The target was an N-acetyltransferase from a Tissierellia bacterium, possibly a single domain of it. The binder, an antibody Fv, met it at a site formed mainly by strands and their adjoining loops.

Target sequence: MKIESGLDMFYIGETEEEPLAKVNYRIEYEKLYIDHVFVMPQLRGQGIAADLVEAVISYAKDKELQVVPICSYAKSYLNDRI

Starting binder: VH: QVQLLESGAELARPGASVKLSCKASGYTFTDYPMQWVRQRPGQGLEWIGAIIIIDDETRYSQKFKGKATLTADTSSSTASMQLSSLASEDSAVYYCARSHRGFQYWGQGTSVTVSS VL: DIQMTQSPSSLSASLGGKVTITCKANQDVENFLAWYQHKPGKGPRLLIYYASNLQSGISSRFSGSGSGRDYSFSISNLEPEDAATYYCLQFFGKSRTFGGGTKLEIK

Modelled complex:
């Protein structure tokens, strides 16, 4: 599954308007807030949510932004991340 | 829907302090920074500072360091700005604004008049 | 300390026309630039963010462009309600800076 860049998001799908999976973020004051992670039910359990969050983390690193998890998935993921 | 309701007009004497409030509704208060902006009569918009509520951090314009103090009360979803050592040049309309791709939602403005 | 120079400070234009306003930063702001409309007695209204993205609910008569230090904002097919003061805002990094504003009058 290919991860695409959209407006303040990374997503999987043909368009960012109707993604099969996505992560939405906000950038404020040298921070990147991960607001929402969505994966369609039939795609769950394949590591897609983790891949999307890792894409955001890589983007934040390139932009020298501190990642701040907001949604519950992102909080749990980053708490356990090595 | 997002709403920012600012406190009422203030009349103050030189040297006094005032505390302006901005009550937020329609979103999770702690998730977004709150900005403060002023407009003096006949002048443009000036950024005063912001409170990054989730991290309890503040940012101030150099001009307003020592003049403005920003706080937030999460139990009441209220951001506040205290202006100290008021002078006539502090007479202005003061706005709160919530961040997101710039300053997306604005309060109605609070007028502060400093007169001797 | 990021400075924003907005030009012109005022302008007058005819209905149906087009105007262009510019903002120049003293350093690269990486497209963290917004444009606002401000009318007396109201809070400012966000029109454009990230230099070129229309805010939801804003007419496509408004547009923004630019990168680096140099940004432009245009209003096409001018309408009477476009009379207002317009501001750019840089929102890059640790500070925020408004441009000096442009007062637009419609003849």
């Amino acid at each position: 599954m290919k991860i695409e860049s959209g407006l303040d998001m990374f997503y999987i799908g043909e368009t960012e308007e109707e993604p099969l999976a996505k992560v939405n973020y906000r950038i404020e004051y040298e921070k990147l807030y991960i607001d929402h992670v969505f994966v369609m039910p039939q795609l769950r359990g394949q590591g897609i949510a983790a891949d999307l969050v890792e894409a955001v983390i890589s983007y934040a690193k390139d932009k020298e932004l501190q990642v701040v998890p907001i949604c519950s998935y992102a909080k749990s993921y980053l708490n356990d991340r090595i | 829907q997002v709403q920012l309701l600012e406190s009422g007009a203030e009349l103050a004497r030189p040297g006094a302090s005032v505390k302006l409030s901005c009550k937020a509704s329609g979103y999770t208060f702690t998730d977004y920074p709150m900005q403060w902006v002023r407009q003096r009569p006949g002048q443009g918009l000036e950024w005063i500072g912001a409170i990054i509520i989730i991290d309890d951090e503040t940012r101030y314009s150099q001009k307003f360091k020592g003049k403005a103090t920003l706080t937030a009360d999460t139990s009441s979803s209220t951001a506040s700005m205290q202006l100290s050592s008021l002078a006539s040049e502090d007479s202005a309309v003061y706005y709160c604004a919530r961040s997101h791709r710039g300053f997306q939602y604005w309060g109605q403005g609070t007028s502060v008049t400093v007169s001797s | 300390d990021i400075q924003m120079t907005q030009s012109p400070s005022s302008l007058s234009a005819s209905l149906g026309g087009k105007v262009t306003i510019t903002c120049k930063a003293n350093q690269d702001v990486e497209n963290f630039l917004a444009w606002y409309q401000h009318k007396p007695g109201k809070g400012p209204r966000l029109l454009i963010y990230y230099a070129s993205n229309l805010q939801s609910g804003i007419s496509s008569r408004f547009s923004g462009s630019g990168s680096g230090r140099d940004y432009s904002f245009s209003i096409s097919n001018l309408e009477p309600e476009d009379a207002a003061t317009y501001y750019c805002l840089q929102f890059f990094g640790k500070s925020r800076t408004f441009g000096g504003g442009t007062k637009l009058e419609i003849k």

Residues were numbered sequentially along each chain, not by an antibody convention; binder residues carry the label heavy or light. The site centred on target R26, E28, Y29, E30, K31 and Y33, flanked by L7, D8 and I70. All structures and binding outcomes were estimated by computation, and none was measured.

## Candidate 1

Heavy Y32K/D55Y likely disfavored complex formation, as modelled against the starting design. In that design, heavy Y32 in CDR-H1 lay against target R26, and heavy D55 in CDR-H2 formed a salt bridge with target K31. The candidate had no reliable pose. Placing lysine near arginine and removing the acid could each have hurt.

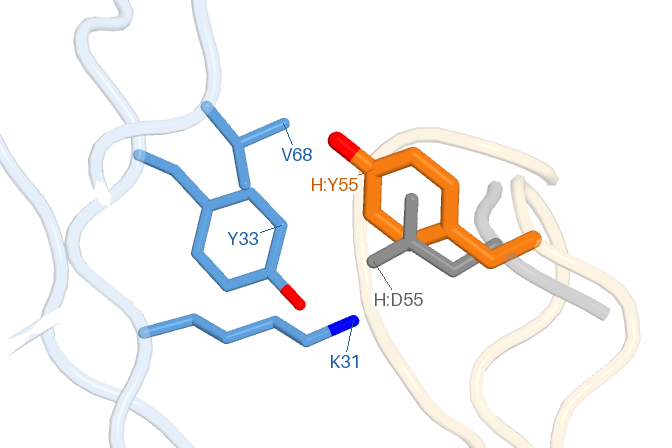
Heavy D55Y overlaid on the earlier pose near target K31, Y33 and V68, with the old side chain gray, the new one orange and target residues blue. Here and below, any dashes link polar atoms that lie close in one sampled model; the description keeps to bonds found in a majority of the models.

## Candidate 2

With heavy D55I alone, the complex was predicted to be much less stable than the starting one. Again the Fv could not be placed with confidence. Isoleucine cannot pair with the charge of target K31, so the lost salt bridge was a plausible cause.

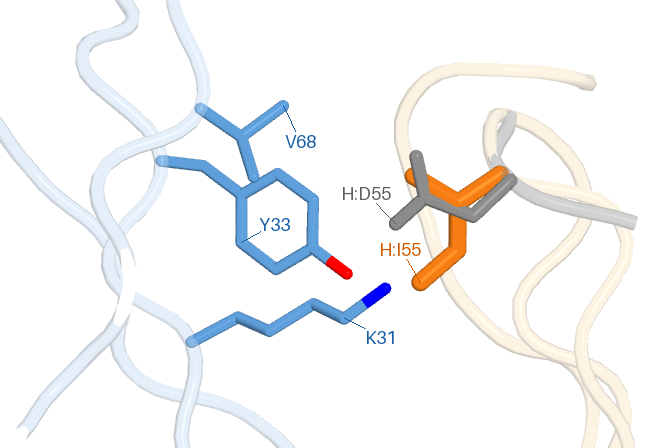
Heavy D55I overlaid on the earlier pose near target K31, Y33 and V68.

## Candidate 3

Light F32L/R96V probably improved binding, by prediction, and became the running best. Light L32 in CDR-L1 still touched target I27, and light V96 in CDR-L3 still touched target Y29. The pose shifted, bringing heavy D31 against target I70 and heavy I52 against target K31. Smaller nonpolar side chains may have let the Fv settle better, though neither swap was isolated.

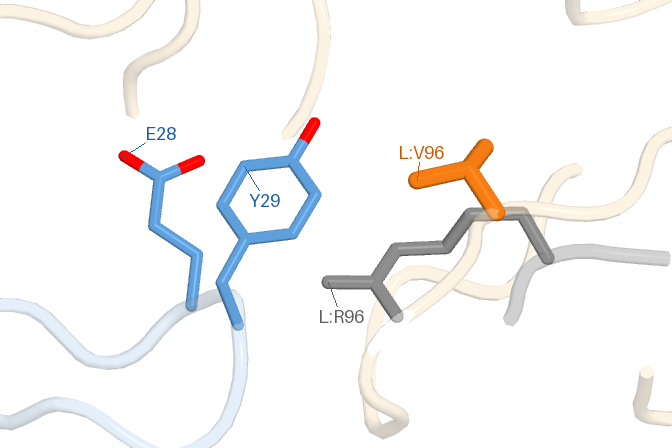
Light R96V beside target E28 and Y29.

## Candidate 4

With heavy P33M and light N53E, the modelled binder may well have bound far less avidly than the running best. Heavy P33 in CDR-H1 had rested on target Y29, and light N53 in CDR-L2 on target L7. No dependable pose emerged. Methionine might have crowded the interface, or glutamate might have been repelled by target D8.

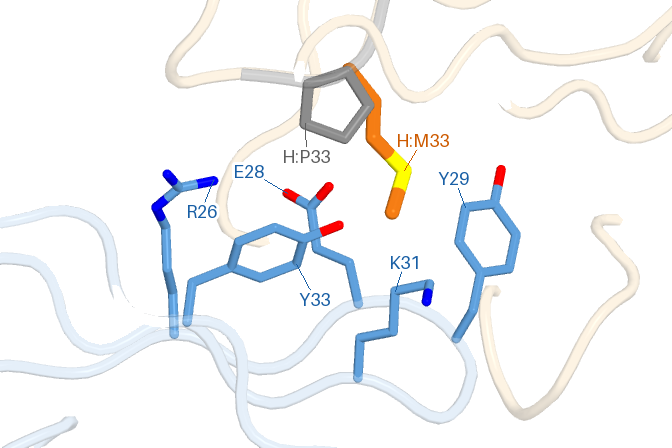
Heavy P33M with target R26, E28, Y29, K31 and Y33.

## Candidate 5

When heavy I52L was introduced, the predicted complex was tighter, and the swap was carried forward. Like isoleucine, this CDR-H2 leucine touched target Y29 and K31. Heavy I54 now reached target I70, while heavy D55 nestled against target K31 and hydrogen-bonded to target Y33. Heavy W47 lost touch with target Y29. Moving the side-chain branch outward apparently helped the whole loop seat.

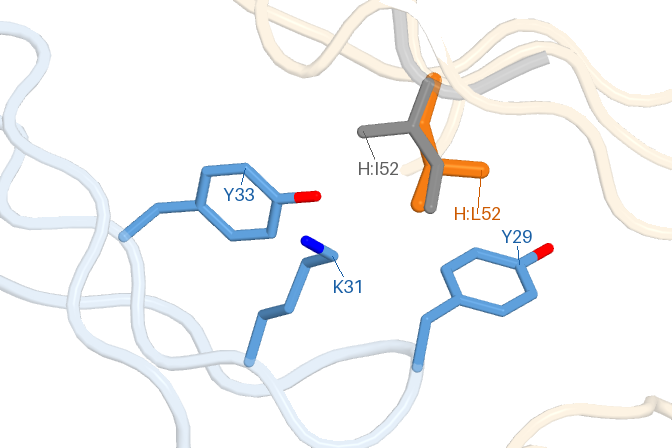
Heavy I52L beside target Y29, K31 and Y33.

## Candidate 6

Heavy D55N with light G93I was predicted to disfavor complex formation strongly, and gave no trustworthy pose. Heavy D55 had held target K31 by a salt bridge and Y33 by a hydrogen bond; asparagine offered similar shape without the charge. Light G93 in CDR-L3 had only grazed target Y29 and E30, but added bulk there could also have contributed.

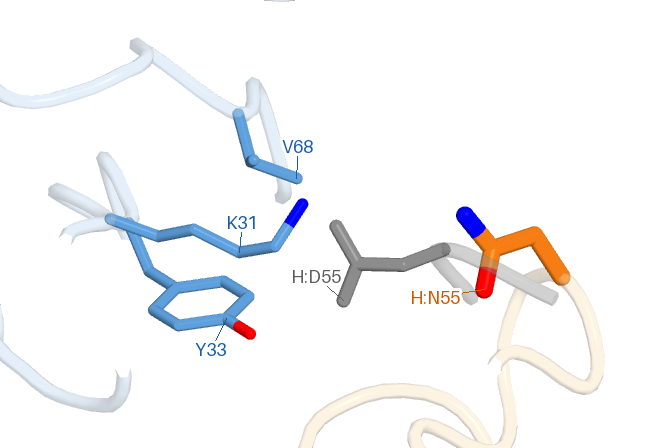
Heavy D55N overlaid on the earlier pose near target K31, Y33 and V68.

## Candidate 7

Once the binder acquired heavy P33V and light F91T, the computed complex was more stable, making this the running best. Proline had touched target Y29, whereas valine lay against target E28 and Y33. Heavy W47 regained target Y29. In CDR-L3, light F91 had brushed target I27, and threonine made no lasting contact. The new valine contacts offered an explanation, but removing the ring might also have helped.

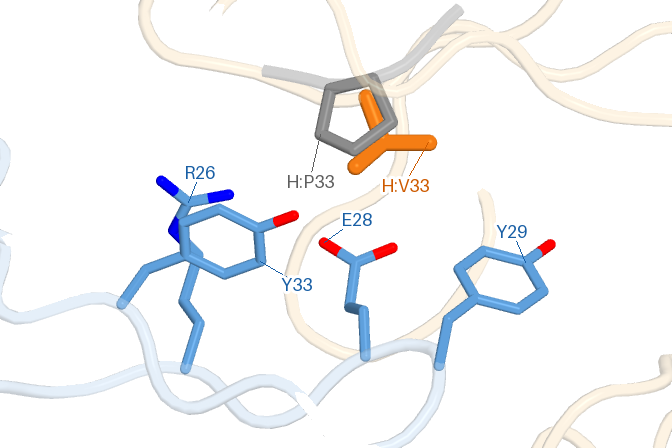
Heavy P33V with target R26, E28, Y29 and Y33.

## Candidate 8

Heavy L52F probably impaired binding in the model, so leucine stayed. The ring still met target Y29 and K31, but three close contacts disappeared: heavy V33 with target E28, heavy I54 with target I70, and heavy D55 with target K31. Heavy R101 gained target L7, and heavy R59 formed a salt bridge with target E30, which also came near the like-charged heavy E57. Phenylalanine seemed too bulky for its neighbours to stay seated.

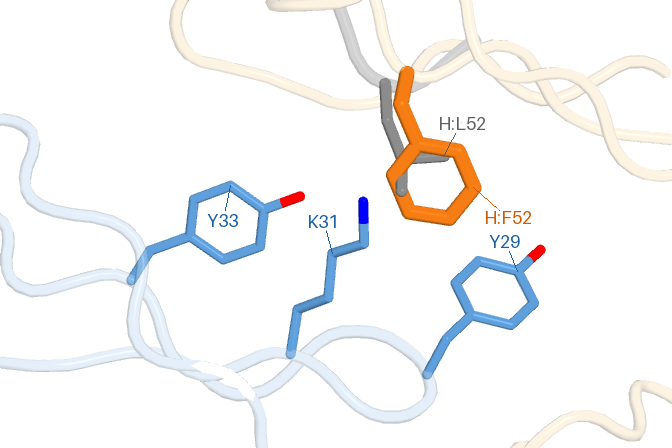
Heavy L52F beside target Y29, K31 and Y33.

## Candidate 9

With heavy A50D/S99A, the binder was expected to bind much less avidly than the running best. Heavy A50 in CDR-H2 had sat against target Y29, and heavy S99 in CDR-H3 had hydrogen-bonded to target E28. The pose became uncertain. Either burying an acid beside the ring or deleting the hydroxyl could have been responsible.

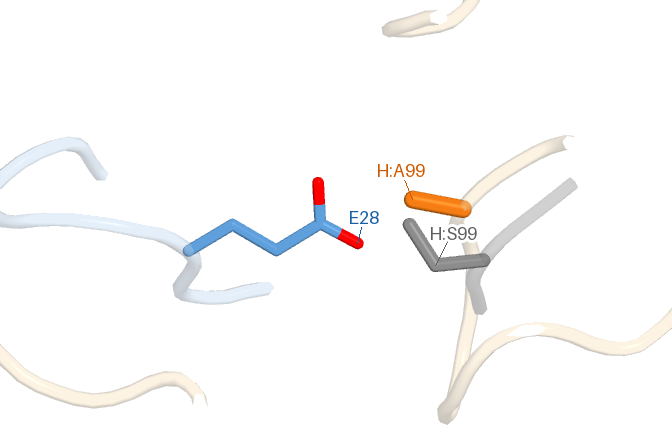
Heavy S99A beside target E28.

## Candidate 10

When heavy Y32L was introduced, the modelled complex was weaker, and tyrosine was retained. Leucine still touched target R26, and light L32 picked up target I27, so no lost contact explained the drop. An aromatic face may have suited arginine's flat, charged tip better than an aliphatic chain did.

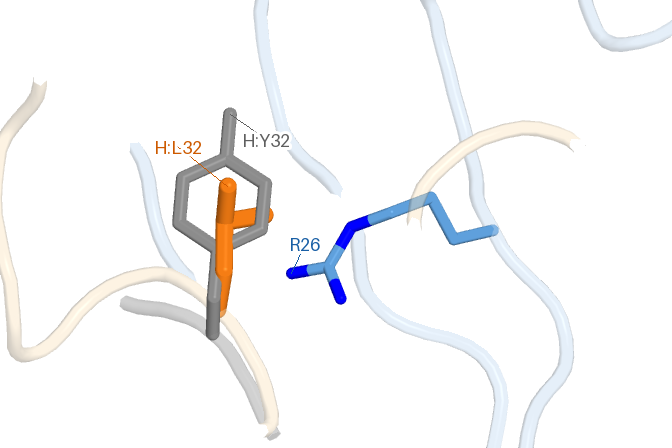
Heavy Y32L beside target R26.

## Candidate 11

Heavy L52F with light V96R likely disfavored complex formation by a large predicted margin. Both residues kept their target partners, but heavy I54 left target I70, and heavy D55 lost its snug fit with target K31 and its hydrogen bond to Y33. Heavy R101 moved against target D8, and heavy R59 and E57 again neighboured target E30. The drop exceeded that of heavy L52F alone, suggesting an added cost from arginine beside target Y29.

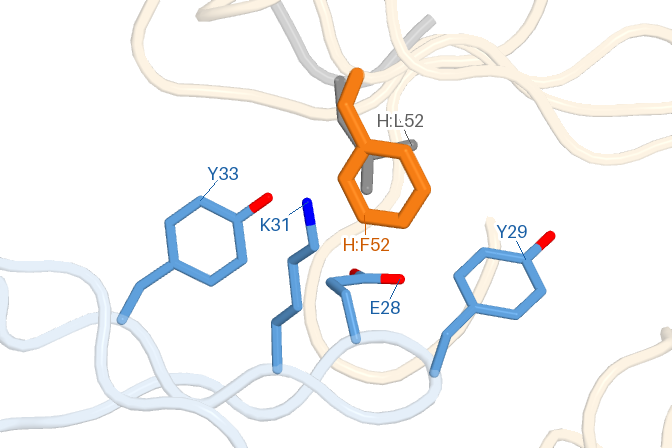
Heavy L52F with target E28, Y29, K31 and Y33.

## Candidate 12

With light L32F/V96R, which restored two starting residues, the complex was computed to be far less stable than the running best. Phenylalanine skimmed target I27, where leucine had made no consistent contact. Arginine kept target Y29 and added a salt bridge to E28, while heavy R59 and E57 approached target E30. However, heavy Q35, heavy D55 and light K94 lost close contact with target Y29, Y33 and E30, respectively. New charge pairs apparently could not repay the poorer fit.

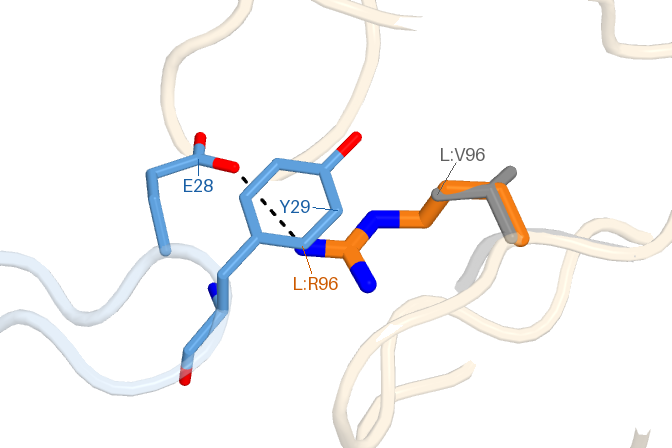
Light V96R beside target E28 and Y29.

## Candidate 13

Heavy R101Y probably impaired binding severely, according to the prediction, and was dropped. This CDR-H3 arginine had formed a salt bridge with target D8; tyrosine touched the same acid and hydrogen-bonded to it. The pose shifted, separating heavy V33 from target E28 and loosening heavy D55 from target Y33. A neutral hydrogen bond seemed a poor substitute for the charge pair.

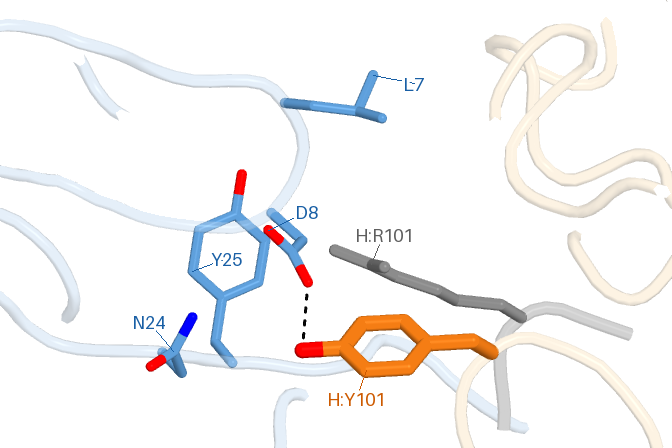
Heavy R101Y with target L7, D8, N24 and Y25.

## Candidate 14

With heavy H100Y, the modelled binder may well have bound about as before, and the running best stood. Either ring at this CDR-H3 position lay against target R26, which plausibly explained the tolerance. A new contact between light N53 and target L7 brought no evident benefit.

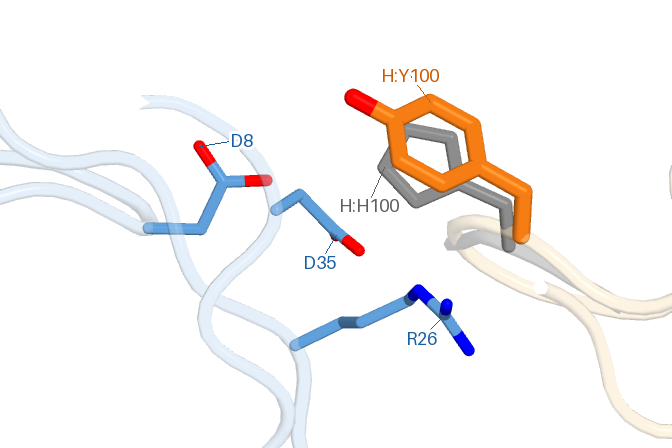
Heavy H100Y with target D8, R26 and D35.

## Candidate 15

When heavy L52F and light V29I were introduced, the predicted complex was much weaker than the running best. Phenylalanine kept target Y29 and K31, but the same three contacts as in candidate 8 were lost, and heavy R59 again paired with target E30. Neither residue at light position 29, in CDR-L1, steadily touched the target, so the contacts left the larger drop unexplained.

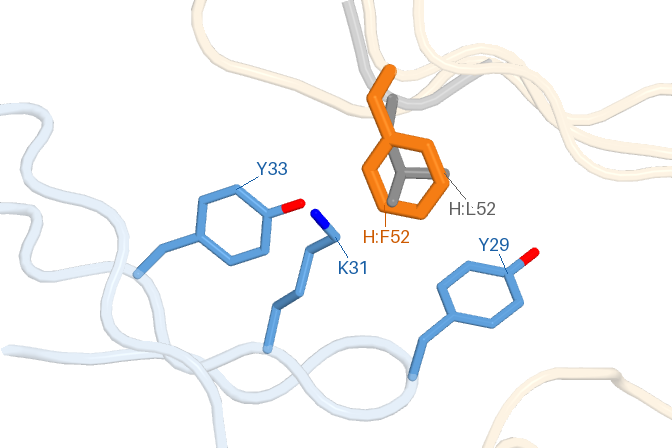
Heavy L52F next to target Y29, K31 and Y33.

## The final design and the target's preferences

Candidate 7 was the overall best, carrying heavy P33V/I52L and light F32L/F91T/R96V. Its interface was confidently modelled, and it was predicted to bind far better than the start.

Final binder: VH: QVQLLESGAELARPGASVKLSCKASGYTFTDYVMQWVRQRPGQGLEWIGAILIIDDETRYSQKFKGKATLTADTSSSTASMQLSSLASEDSAVYYCARSHRGFQYWGQGTSVTVSS VL: DIQMTQSPSSLSASLGGKVTITCKANQDVENLLAWYQHKPGKGPRLLIYYASNLQSGISSRFSGSGSGRDYSFSISNLEPEDAATYYCLQTFGKSVTFGGGTKLEIK

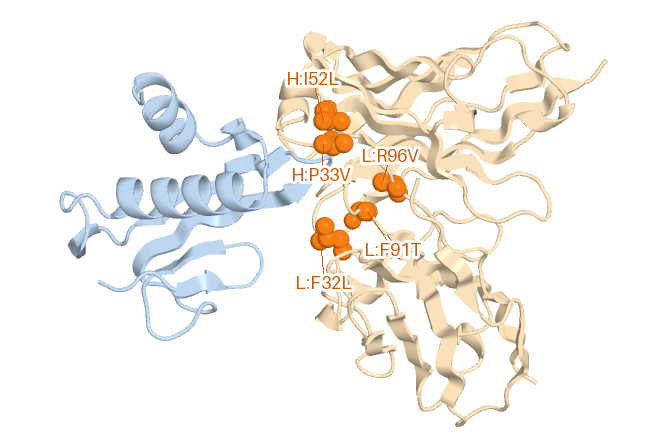
The final complex, with the target pale blue, the binder pale orange and side chains differing from the start as orange spheres.

The predictions favored a close, largely nonpolar fit around target Y29, which was surrounded by heavy Q35, W47, A50, L52 and R59 and light V96. Leucine suited heavy position 52 better than isoleucine or phenylalanine. Valine at heavy 33 and smaller residues at light 32, 91 and 96 were also favored, though only in paired swaps.

On either side, the predictions favored complementary charges: an acid at heavy 55 for target K31 and Y33, and arginine at heavy 101 for target D8. Target R26 appeared to prefer rings, with tyrosine at heavy 32 and either histidine or tyrosine at heavy 100. Heavy S99 supplied a hydrogen bond to target E28, although its value was never isolated. The changes to avoid were neutralizing either key salt bridge, crowding target Y29 with bulky or charged replacements, and trading close fit for extra charge pairs.